# Shaping a Three-Helix Binder for a Fish C1q Domain

## The starting design and how it sat

The target was a C1q domain-containing protein from Percomorphaceae, a large group of spiny-rayed fishes. The binder was a minibinder of 86 residues, folded as three helices.

Target sequence: SSSILRPRGLRGPPGPALNIGAIQTQSAFMVRLGDSNTSSERIIHFRQVVYNEQNHYSSQTGRFTCVIPGVYQFSFLCSSPAAATNVELKQNNRLVQRSVNIYRGGHHLSTGDAVLWLKTGDQMWLEAANGTMGLSPKSFFSGHLVFAVNTNTSSPA

Starting binder sequence: DDDEDNDDIFRAIYRMIITIFRSAFRTPNEDPFRVLLEELDVLLDFIQEIDDDDEDRRDLREEIIFRAKILLIILRRRMRRARRRQ

Helices 1 and 2 lay across the target's strands, while helix 3 sat mostly behind them. From helix 1, the binder's Ile9 and Met16 met the target's Leu109 and Leu77. From helix 2, Val35 nestled among the target's Ala28, Phe29, Met30 and Tyr51, and Phe46 reached Leu109. Polar contacts ringed this greasy centre: the binder's Asp31 hydrogen-bonded to the target's Tyr51 and Gln54, Glu39 to Ser142, and Glu49 formed a salt bridge with Lys138.

Every structure and every change in binding described here was computed, not measured, by a model that judged predicted interfaces. Each mutant was compared with the parent sequence, meaning the best design so far.

## Helix 2 across the strands

With Leu36→His, the complex was predicted to be more loosely bound. Leu36 had rested against the target's His144, and the new histidine came only lightly near it. Ser23 gained a hydrogen bond to His144, but Met16 and Thr19 lost contacts with Thr111 and Asp113. A likely reason is that a polar ring was a poorer partner here than a greasy side chain. The parent sequence stayed unchanged.

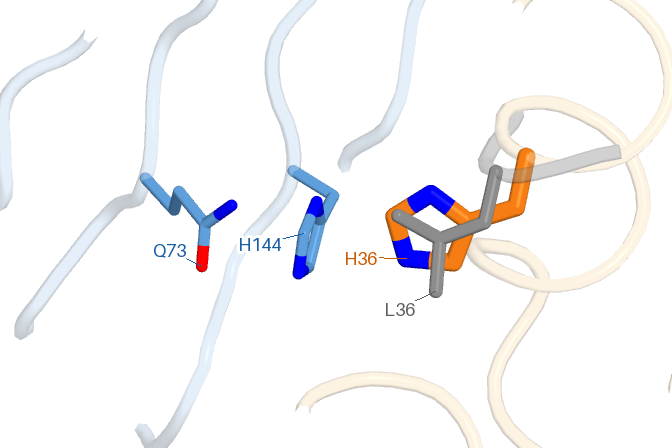
Leu36→His beside the target's Gln73 and His144, with the old side chain in gray, the new one in orange and the target's residues in blue. Only one of the repeated predictions is pictured each time, with dashes for its possible hydrogen bonds; some don't hold up in repeat predictions, and the text doesn't count them.

The Asp31→Ser + Glu39→Ala + Leu43→Ala + Ile50→Val mutant was predicted to engage the target less strongly than the parent sequence did. Ser31 kept contact with the target's Tyr51 but lost Gln26 and both hydrogen bonds. Ala39 still touched Phe140 but no longer reached Ser142. Lost polar contacts may explain the decline, though four replacements made together cannot be ranked. None was kept.

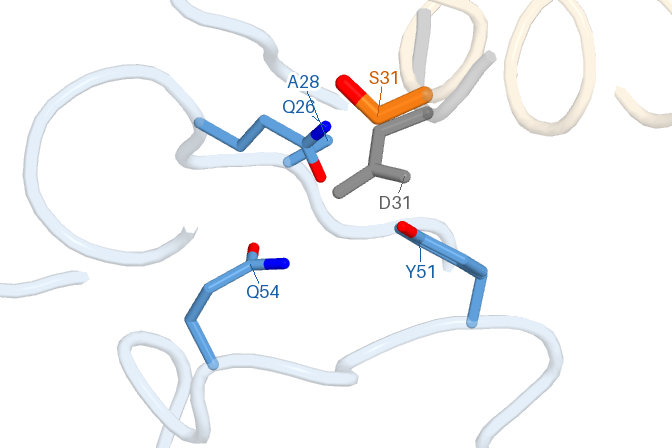
Asp31→Ser near the target's Gln26, Ala28, Tyr51 and Gln54.

The predicted interaction between the target and the Glu39→Trp mutant suffered badly. Glu39 had touched Phe140 and Ser142 and hydrogen-bonded to Ser142. The tryptophan lay instead against the target's Leu77, Cys78, Ser79 and Lys138, and the binder adopted a different pose. The probable cause is size: a bulky aromatic ring could not take the place of a slimmer, charged side chain. The parent sequence kept its glutamate.

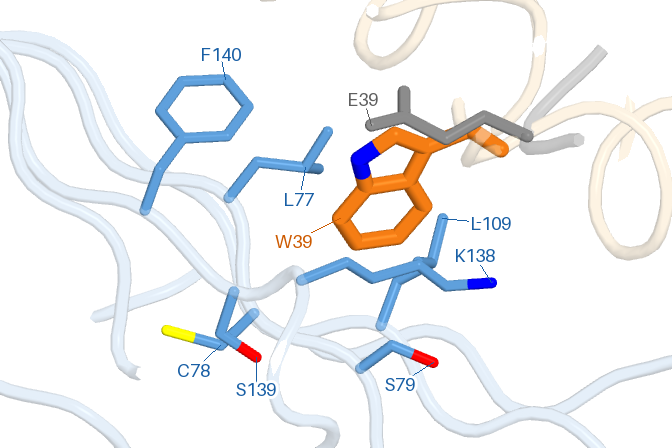
Glu39→Trp, with the old binder laid onto the new pose, near the target's Leu77, Cys78, Ser79, Leu109, Lys138, Ser139 and Phe140.

## The far end of helix 1

The thing to know about Ser23→Lys is that it was predicted to weaken the interaction with the target severely. Ser23 sat lightly beside the target's Gln73 and His144. With lysine there, the model could not place the binder with confidence, so no new contacts can be read. Perhaps a long, charged side chain was hard to fit where a small, neutral one had been. Serine stayed.

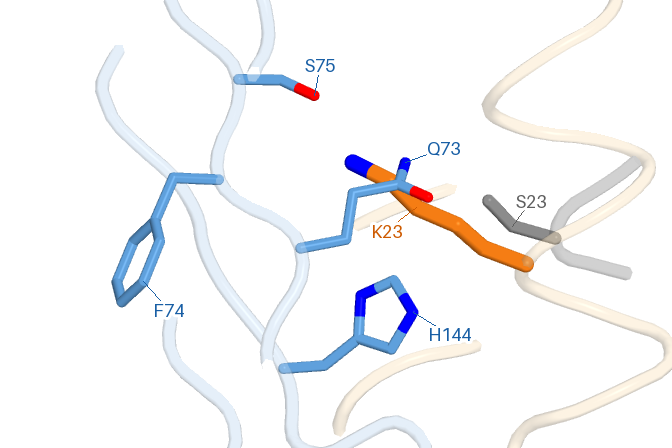
Ser23→Lys laid onto the earlier design's pose, near the target's Gln73, Phe74, Ser75 and His144.

Consider Ser23→Asp + Val35→Gly + Glu39→Asp + Glu49→Asp. Relative to the parent sequence, the predicted affinity was far lower, and again the model settled on no reliable placement. Glycine removed the side chain that had filled the space among the target's Ala28, Phe29, Met30 and Tyr51. The two shortened acids had served Ser142 and Lys138. Losing the greasy contact at 35 is a plausible contributor, but the group does not isolate it. All four replacements were dropped.

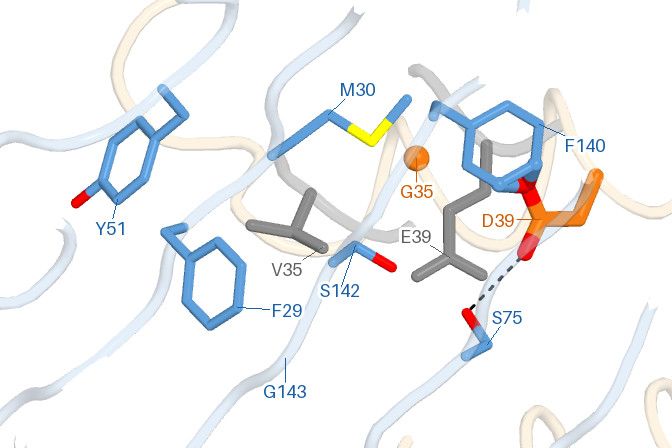
Val35→Gly and Glu39→Asp near the target's Phe29, Met30, Tyr51, Ser75, Phe140, Ser142 and Gly143.

## The start of helix 2 and the tail

The predicted outcome of Pro32→Ala was a gain in binding to the target. Pro32 had leaned on the target's His144 near the start of helix 2, and alanine kept that contact. Nearby, Thr27 now touched His144 and Val146, while Ile9, farther away, met Ile102. The smaller side chain may have let the neighbouring loop settle closer. This replacement was carried forward, so the parent sequence now had Ala32.

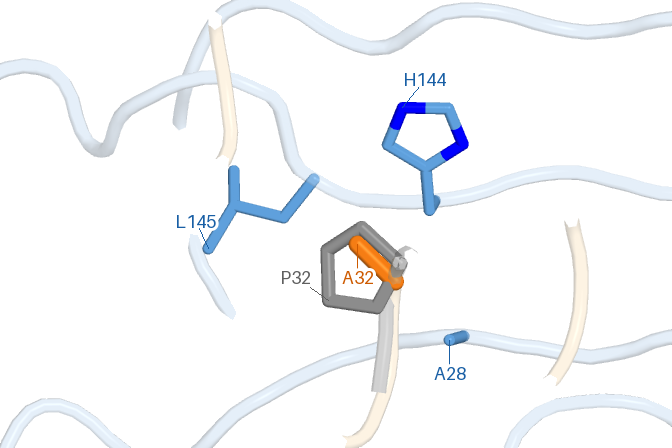
Pro32→Ala near the target's Ala28, His144 and Leu145.

With Asp1→Ser, the complex was predicted to be about as tightly bound as before. Residue 1 lies in the loose tail ahead of helix 1 and had no lasting contact with the target, either as aspartate or as serine. Its distance from the interface is reason enough for the quiet result. The parent sequence did not change.

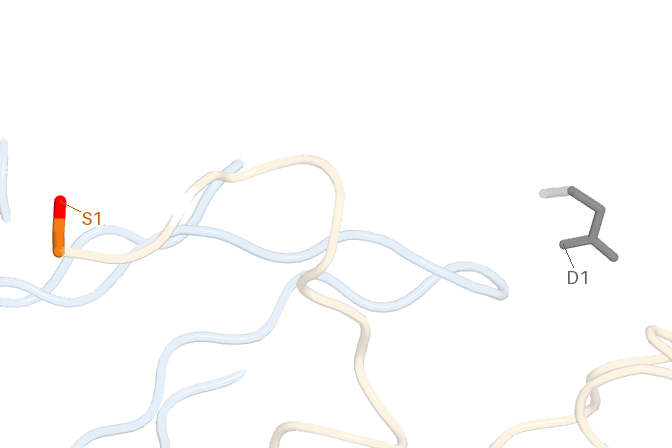
Asp1→Ser, with the old binder laid onto the new pose and no target residue close enough to be drawn.

## The outer faces of both helices

The Ala12→Leu + Arg34→Met + Glu38→Tyr + Glu39→Arg mutant was predicted to engage the target far less strongly than the parent sequence did. Leu12 met the target's Ile102, and Met34 still touched Tyr51. Tyr38 lost Met30 and a salt bridge with Arg32, but gained Tyr51. Arg39 even kept its contacts with Phe140 and Ser142. The pose shifted, however, and Ser23, Arg26 and Thr27 lost contacts with Gln73, Val146 and His144. The contacts do not show which replacement was responsible, and none was kept.

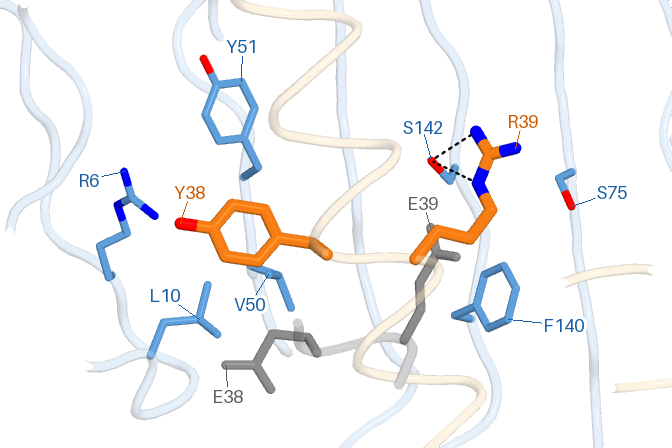
Glu38→Tyr and Glu39→Arg near the target's Arg6, Leu10, Val50, Tyr51, Ser75, Phe140 and Ser142.

The predicted interaction between the target and the Ala12→Arg mutant was essentially unaffected. Ala12 had only skimmed the target's Ile102 and Thr111; arginine touched both more firmly and hydrogen-bonded to Thr111. Meanwhile, Ile50 lost its contact with His107. The new contacts may have been offset by the cost of holding a long, flexible side chain in place. Alanine remained in the parent sequence.

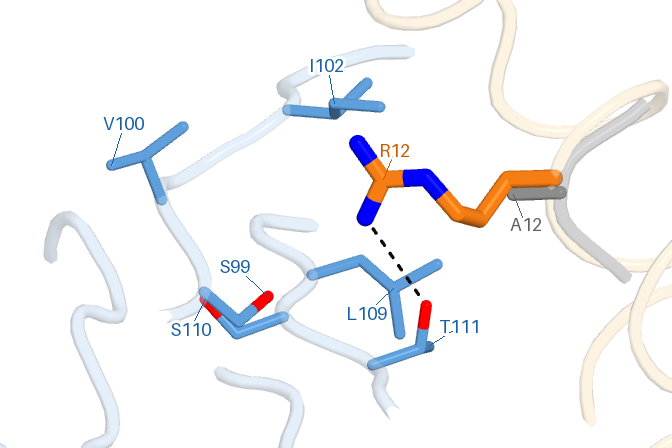
Ala12→Arg near the target's Ser99, Val100, Ile102, Leu109, Ser110 and Thr111.

The thing to know about Asp8→Glu is that it was predicted to weaken the interaction with the target. Asp8 had sat close to the target's Ile102 and Arg104. Glutamate kept the charge but lay against Ile102, while Asn6 picked up a hydrogen bond to Arg104 and Ile50 lost His107. The extra length may have set the acid against a greasy neighbour instead of the positive arginine. Aspartate stayed.

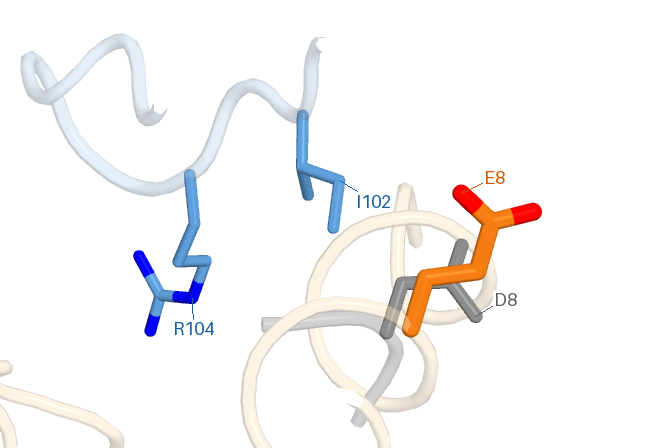
Asp8→Glu near the target's Ile102 and Arg104.

Consider Ala32→Lys. Relative to the parent sequence, the predicted affinity was much lower. Lysine still touched the target's His144, yet the whole pose shifted. Met16 lost Leu77, Ser23 lost its hydrogen bond to Gln73, and Arg26 lost Val146. A long side chain probably needed more room than alanine had left at this close contact. Ala32 was retained.

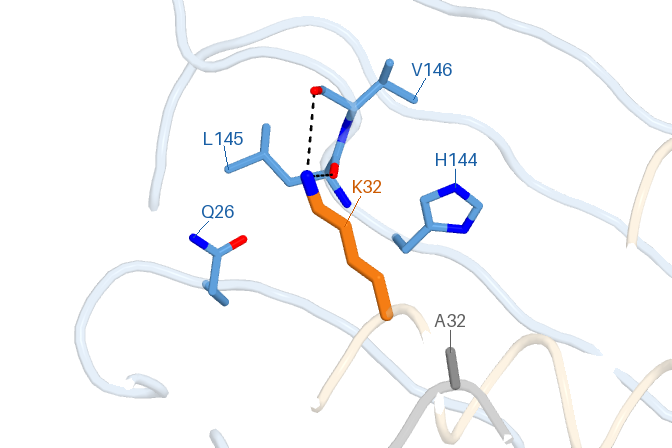
Ala32→Lys near the target's Gln26, His144, Leu145 and Val146.

## Helix 1 and the connecting loop

The predicted outcome of Glu4→Pro + Asp8→Val + Ile9→Val + Asn29→Trp was a loss of binding to the target. Residue 4 had no steady contact before or after. Val8 met Ile102, the shorter Val9 lost Leu109, and Trp29 spread over the target's Thr25, Gln26 and Leu145 while giving up a hydrogen bond to Gln26. Thr27 gained hydrogen bonds to the backbone of Leu145 and Val146. Losing the negative charge near Arg104 may have mattered, but the set does not separate the effects. All four were discarded.

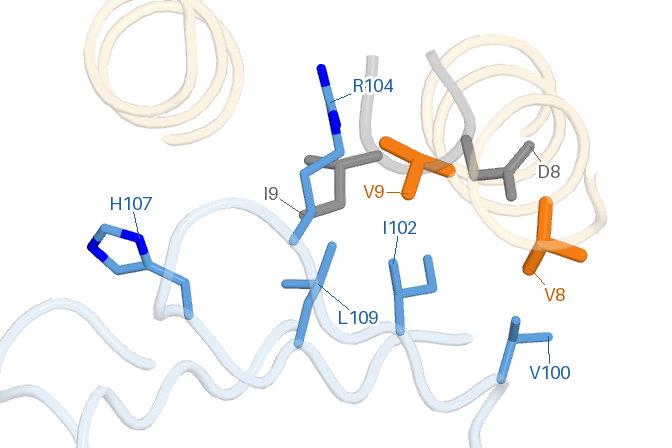
Asp8→Val and Ile9→Val near the target's Val100, Ile102, Arg104, His107 and Leu109.

With Asn29→Asp, the complex was predicted to be just about as tightly bound. The side chain, in the loop between helices 1 and 2, still touched the target's Gln26 but lost its hydrogen bond there. The two side chains are nearly the same size, which may be why the contact survived; the hydrogen bond itself seems to have counted for little. The parent sequence kept asparagine.

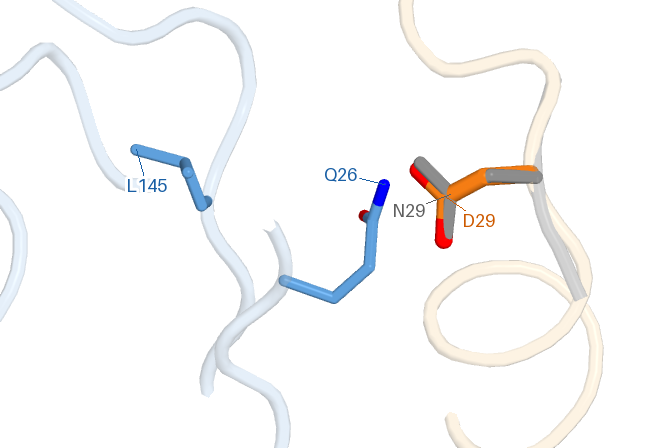
Asn29→Asp near the target's Gln26 and Leu145.

The Asn6→Gln + Arg26→Phe + Thr27→Ala + Glu39→Ser mutant was predicted to engage the target far less strongly than the parent sequence did. Phe26 and Ala27 lost all steady contact, where Arg26 had touched Val146 and Thr27 had touched His144 and Val146. Ser39 kept its hydrogen bond to Ser142. Gln6 drifted from Arg104 towards Ile102. The emptied loop contacts are a reasonable suspect, though not an isolated one. Nothing was carried forward.

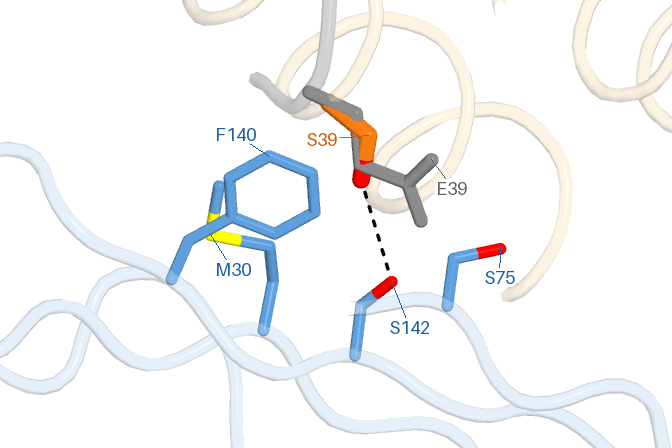
Glu39→Ser near the target's Met30, Ser75, Phe140 and Ser142.

The predicted interaction between the target and the Asp8→Ser mutant suffered. Serine stayed loosely near the target's Ile102 but no longer approached Arg104. Ile9 also lost Arg104, and both Arg26 and Thr27 lost Val146. Removing a negative charge beside a positive arginine is the likeliest reason. Asp8 remained in place.

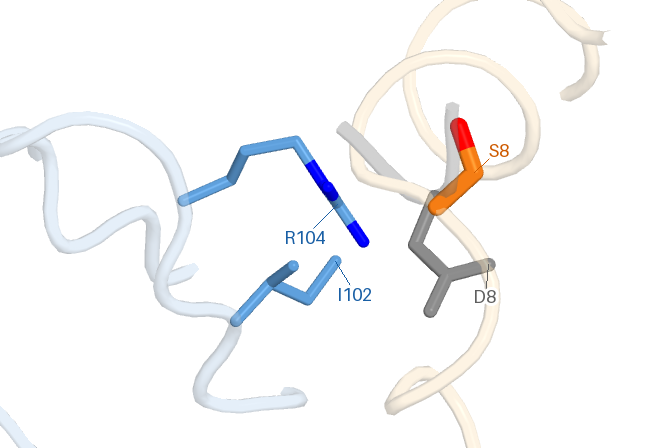
Asp8→Ser near the target's Ile102 and Arg104.

The thing to know about Asp8→Val + Thr27→Val + Leu36→Ile + Phe46→Leu is that it was predicted to weaken the interaction with the target severely. The model found no trustworthy placement. In the parent sequence, these residues had served Arg104, Val146, His144 and Leu109 respectively, among others. Each replacement altered polarity or shape at a contact, but the result cannot be assigned to any one of them. All were set aside.

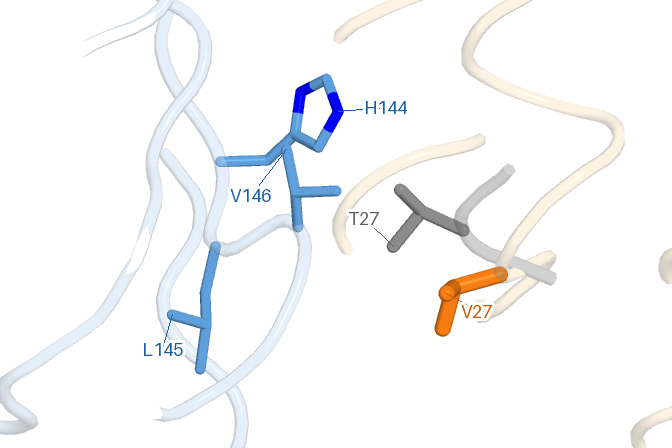
Thr27→Val laid onto the earlier design's pose, near the target's His144, Leu145 and Val146.

## From the loop to the far end of helix 2

Consider Pro28→Glu + Asp31→Ala + Glu38→Leu + Phe46→Tyr. Relative to the parent sequence, the predicted affinity was raised. Glu28 made no steady contact. Ala31 still touched the target's Gln26 and Tyr51 without the old hydrogen bonds, and Leu38 kept Met30 and Val50 without the salt bridge to Arg32. Tyr46 met Leu77, Leu109 and Lys138 and hydrogen-bonded to Ser79. The pose shifted, Arg15 gained a hydrogen bond to Thr111, and Ile9 lost Ile102 and Arg104. Tyrosine's mix of ring and hydroxyl may have helped, but the four were never separated. All four were carried forward.

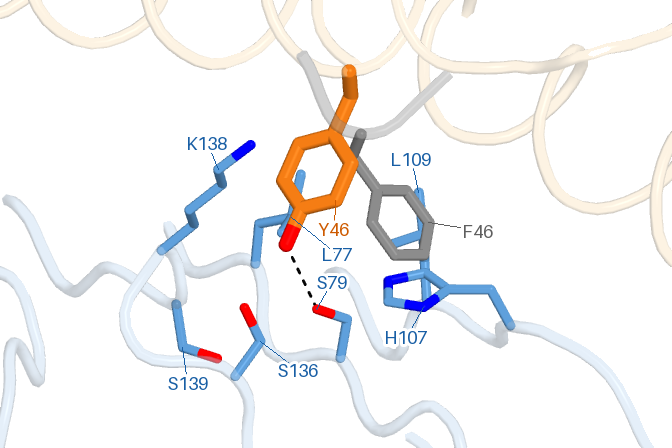
Phe46→Tyr near the target's Leu77, Ser79, His107, Leu109, Ser136, Lys138 and Ser139.

That mutant was the best design overall, and its predicted gain over the starting design was large. It combined Pro32→Ala with the four later replacements.

Final binder sequence: DDDEDNDDIFRAIYRMIITIFRSAFRTENEAAFRVLLLELDVLLDYIQEIDDDDEDRRDLREEIIFRAKILLIILRRRMRRARRRQ

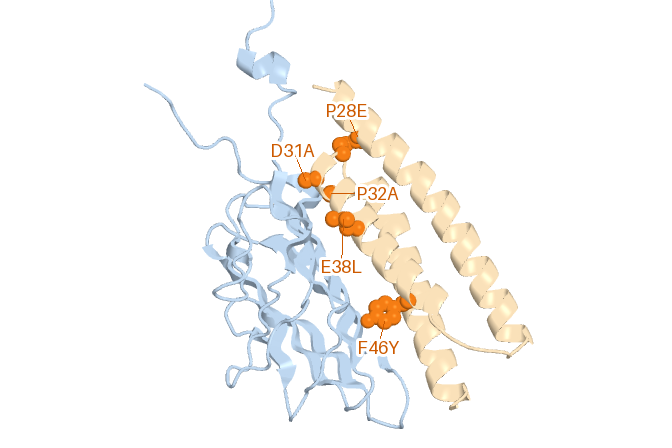
The whole final complex, with the target in pale blue, the binder in pale orange and the side chains that differ from the start as orange spheres.

## What this target wants from a binder

The predictions favor a greasy core with well-placed polar contacts around it. In the final model, the binder's Ile9, Ile13 and Met16 covered the target's Leu109 and Leu77, while Val35 and Leu38 covered Met30 and its neighbours. Leu36 suited His144: histidine was predicted to be worse there, and isoleucine appeared only in a losing group.

Position 8 favors a short acid facing the target's Arg104. Lengthening it or removing its charge was predicted to cost binding. Position 32 favors a small side chain against His144, with alanine ahead of both proline and lysine. Position 23 favors small, neutral serine near Gln73; lysine did badly alone, and aspartate only as part of a failing group.

Glutamate remains the safest choice at position 39, beside Phe140 and Ser142. Tryptophan was clearly unfavorable, while alanine, aspartate, arginine and serine were tried only in losing groups. Glu49, facing Lys138, is also best left alone, although its one replacement was never tested by itself.

Alanine at 31, leucine at 38 and tyrosine at 46 are promising as a set with Glu28, but their separate worth is unknown. Their success suggests that a polar contact can be given up when the greasy contact beneath it survives. Positions 1, 12 and 29 tolerated single replacements with little predicted change, so they offer freedom more than strength. Above all, the predictions warn against bulk or long charged side chains at tight contacts, and against counting a new contact as a gain when the rest of the interface has moved.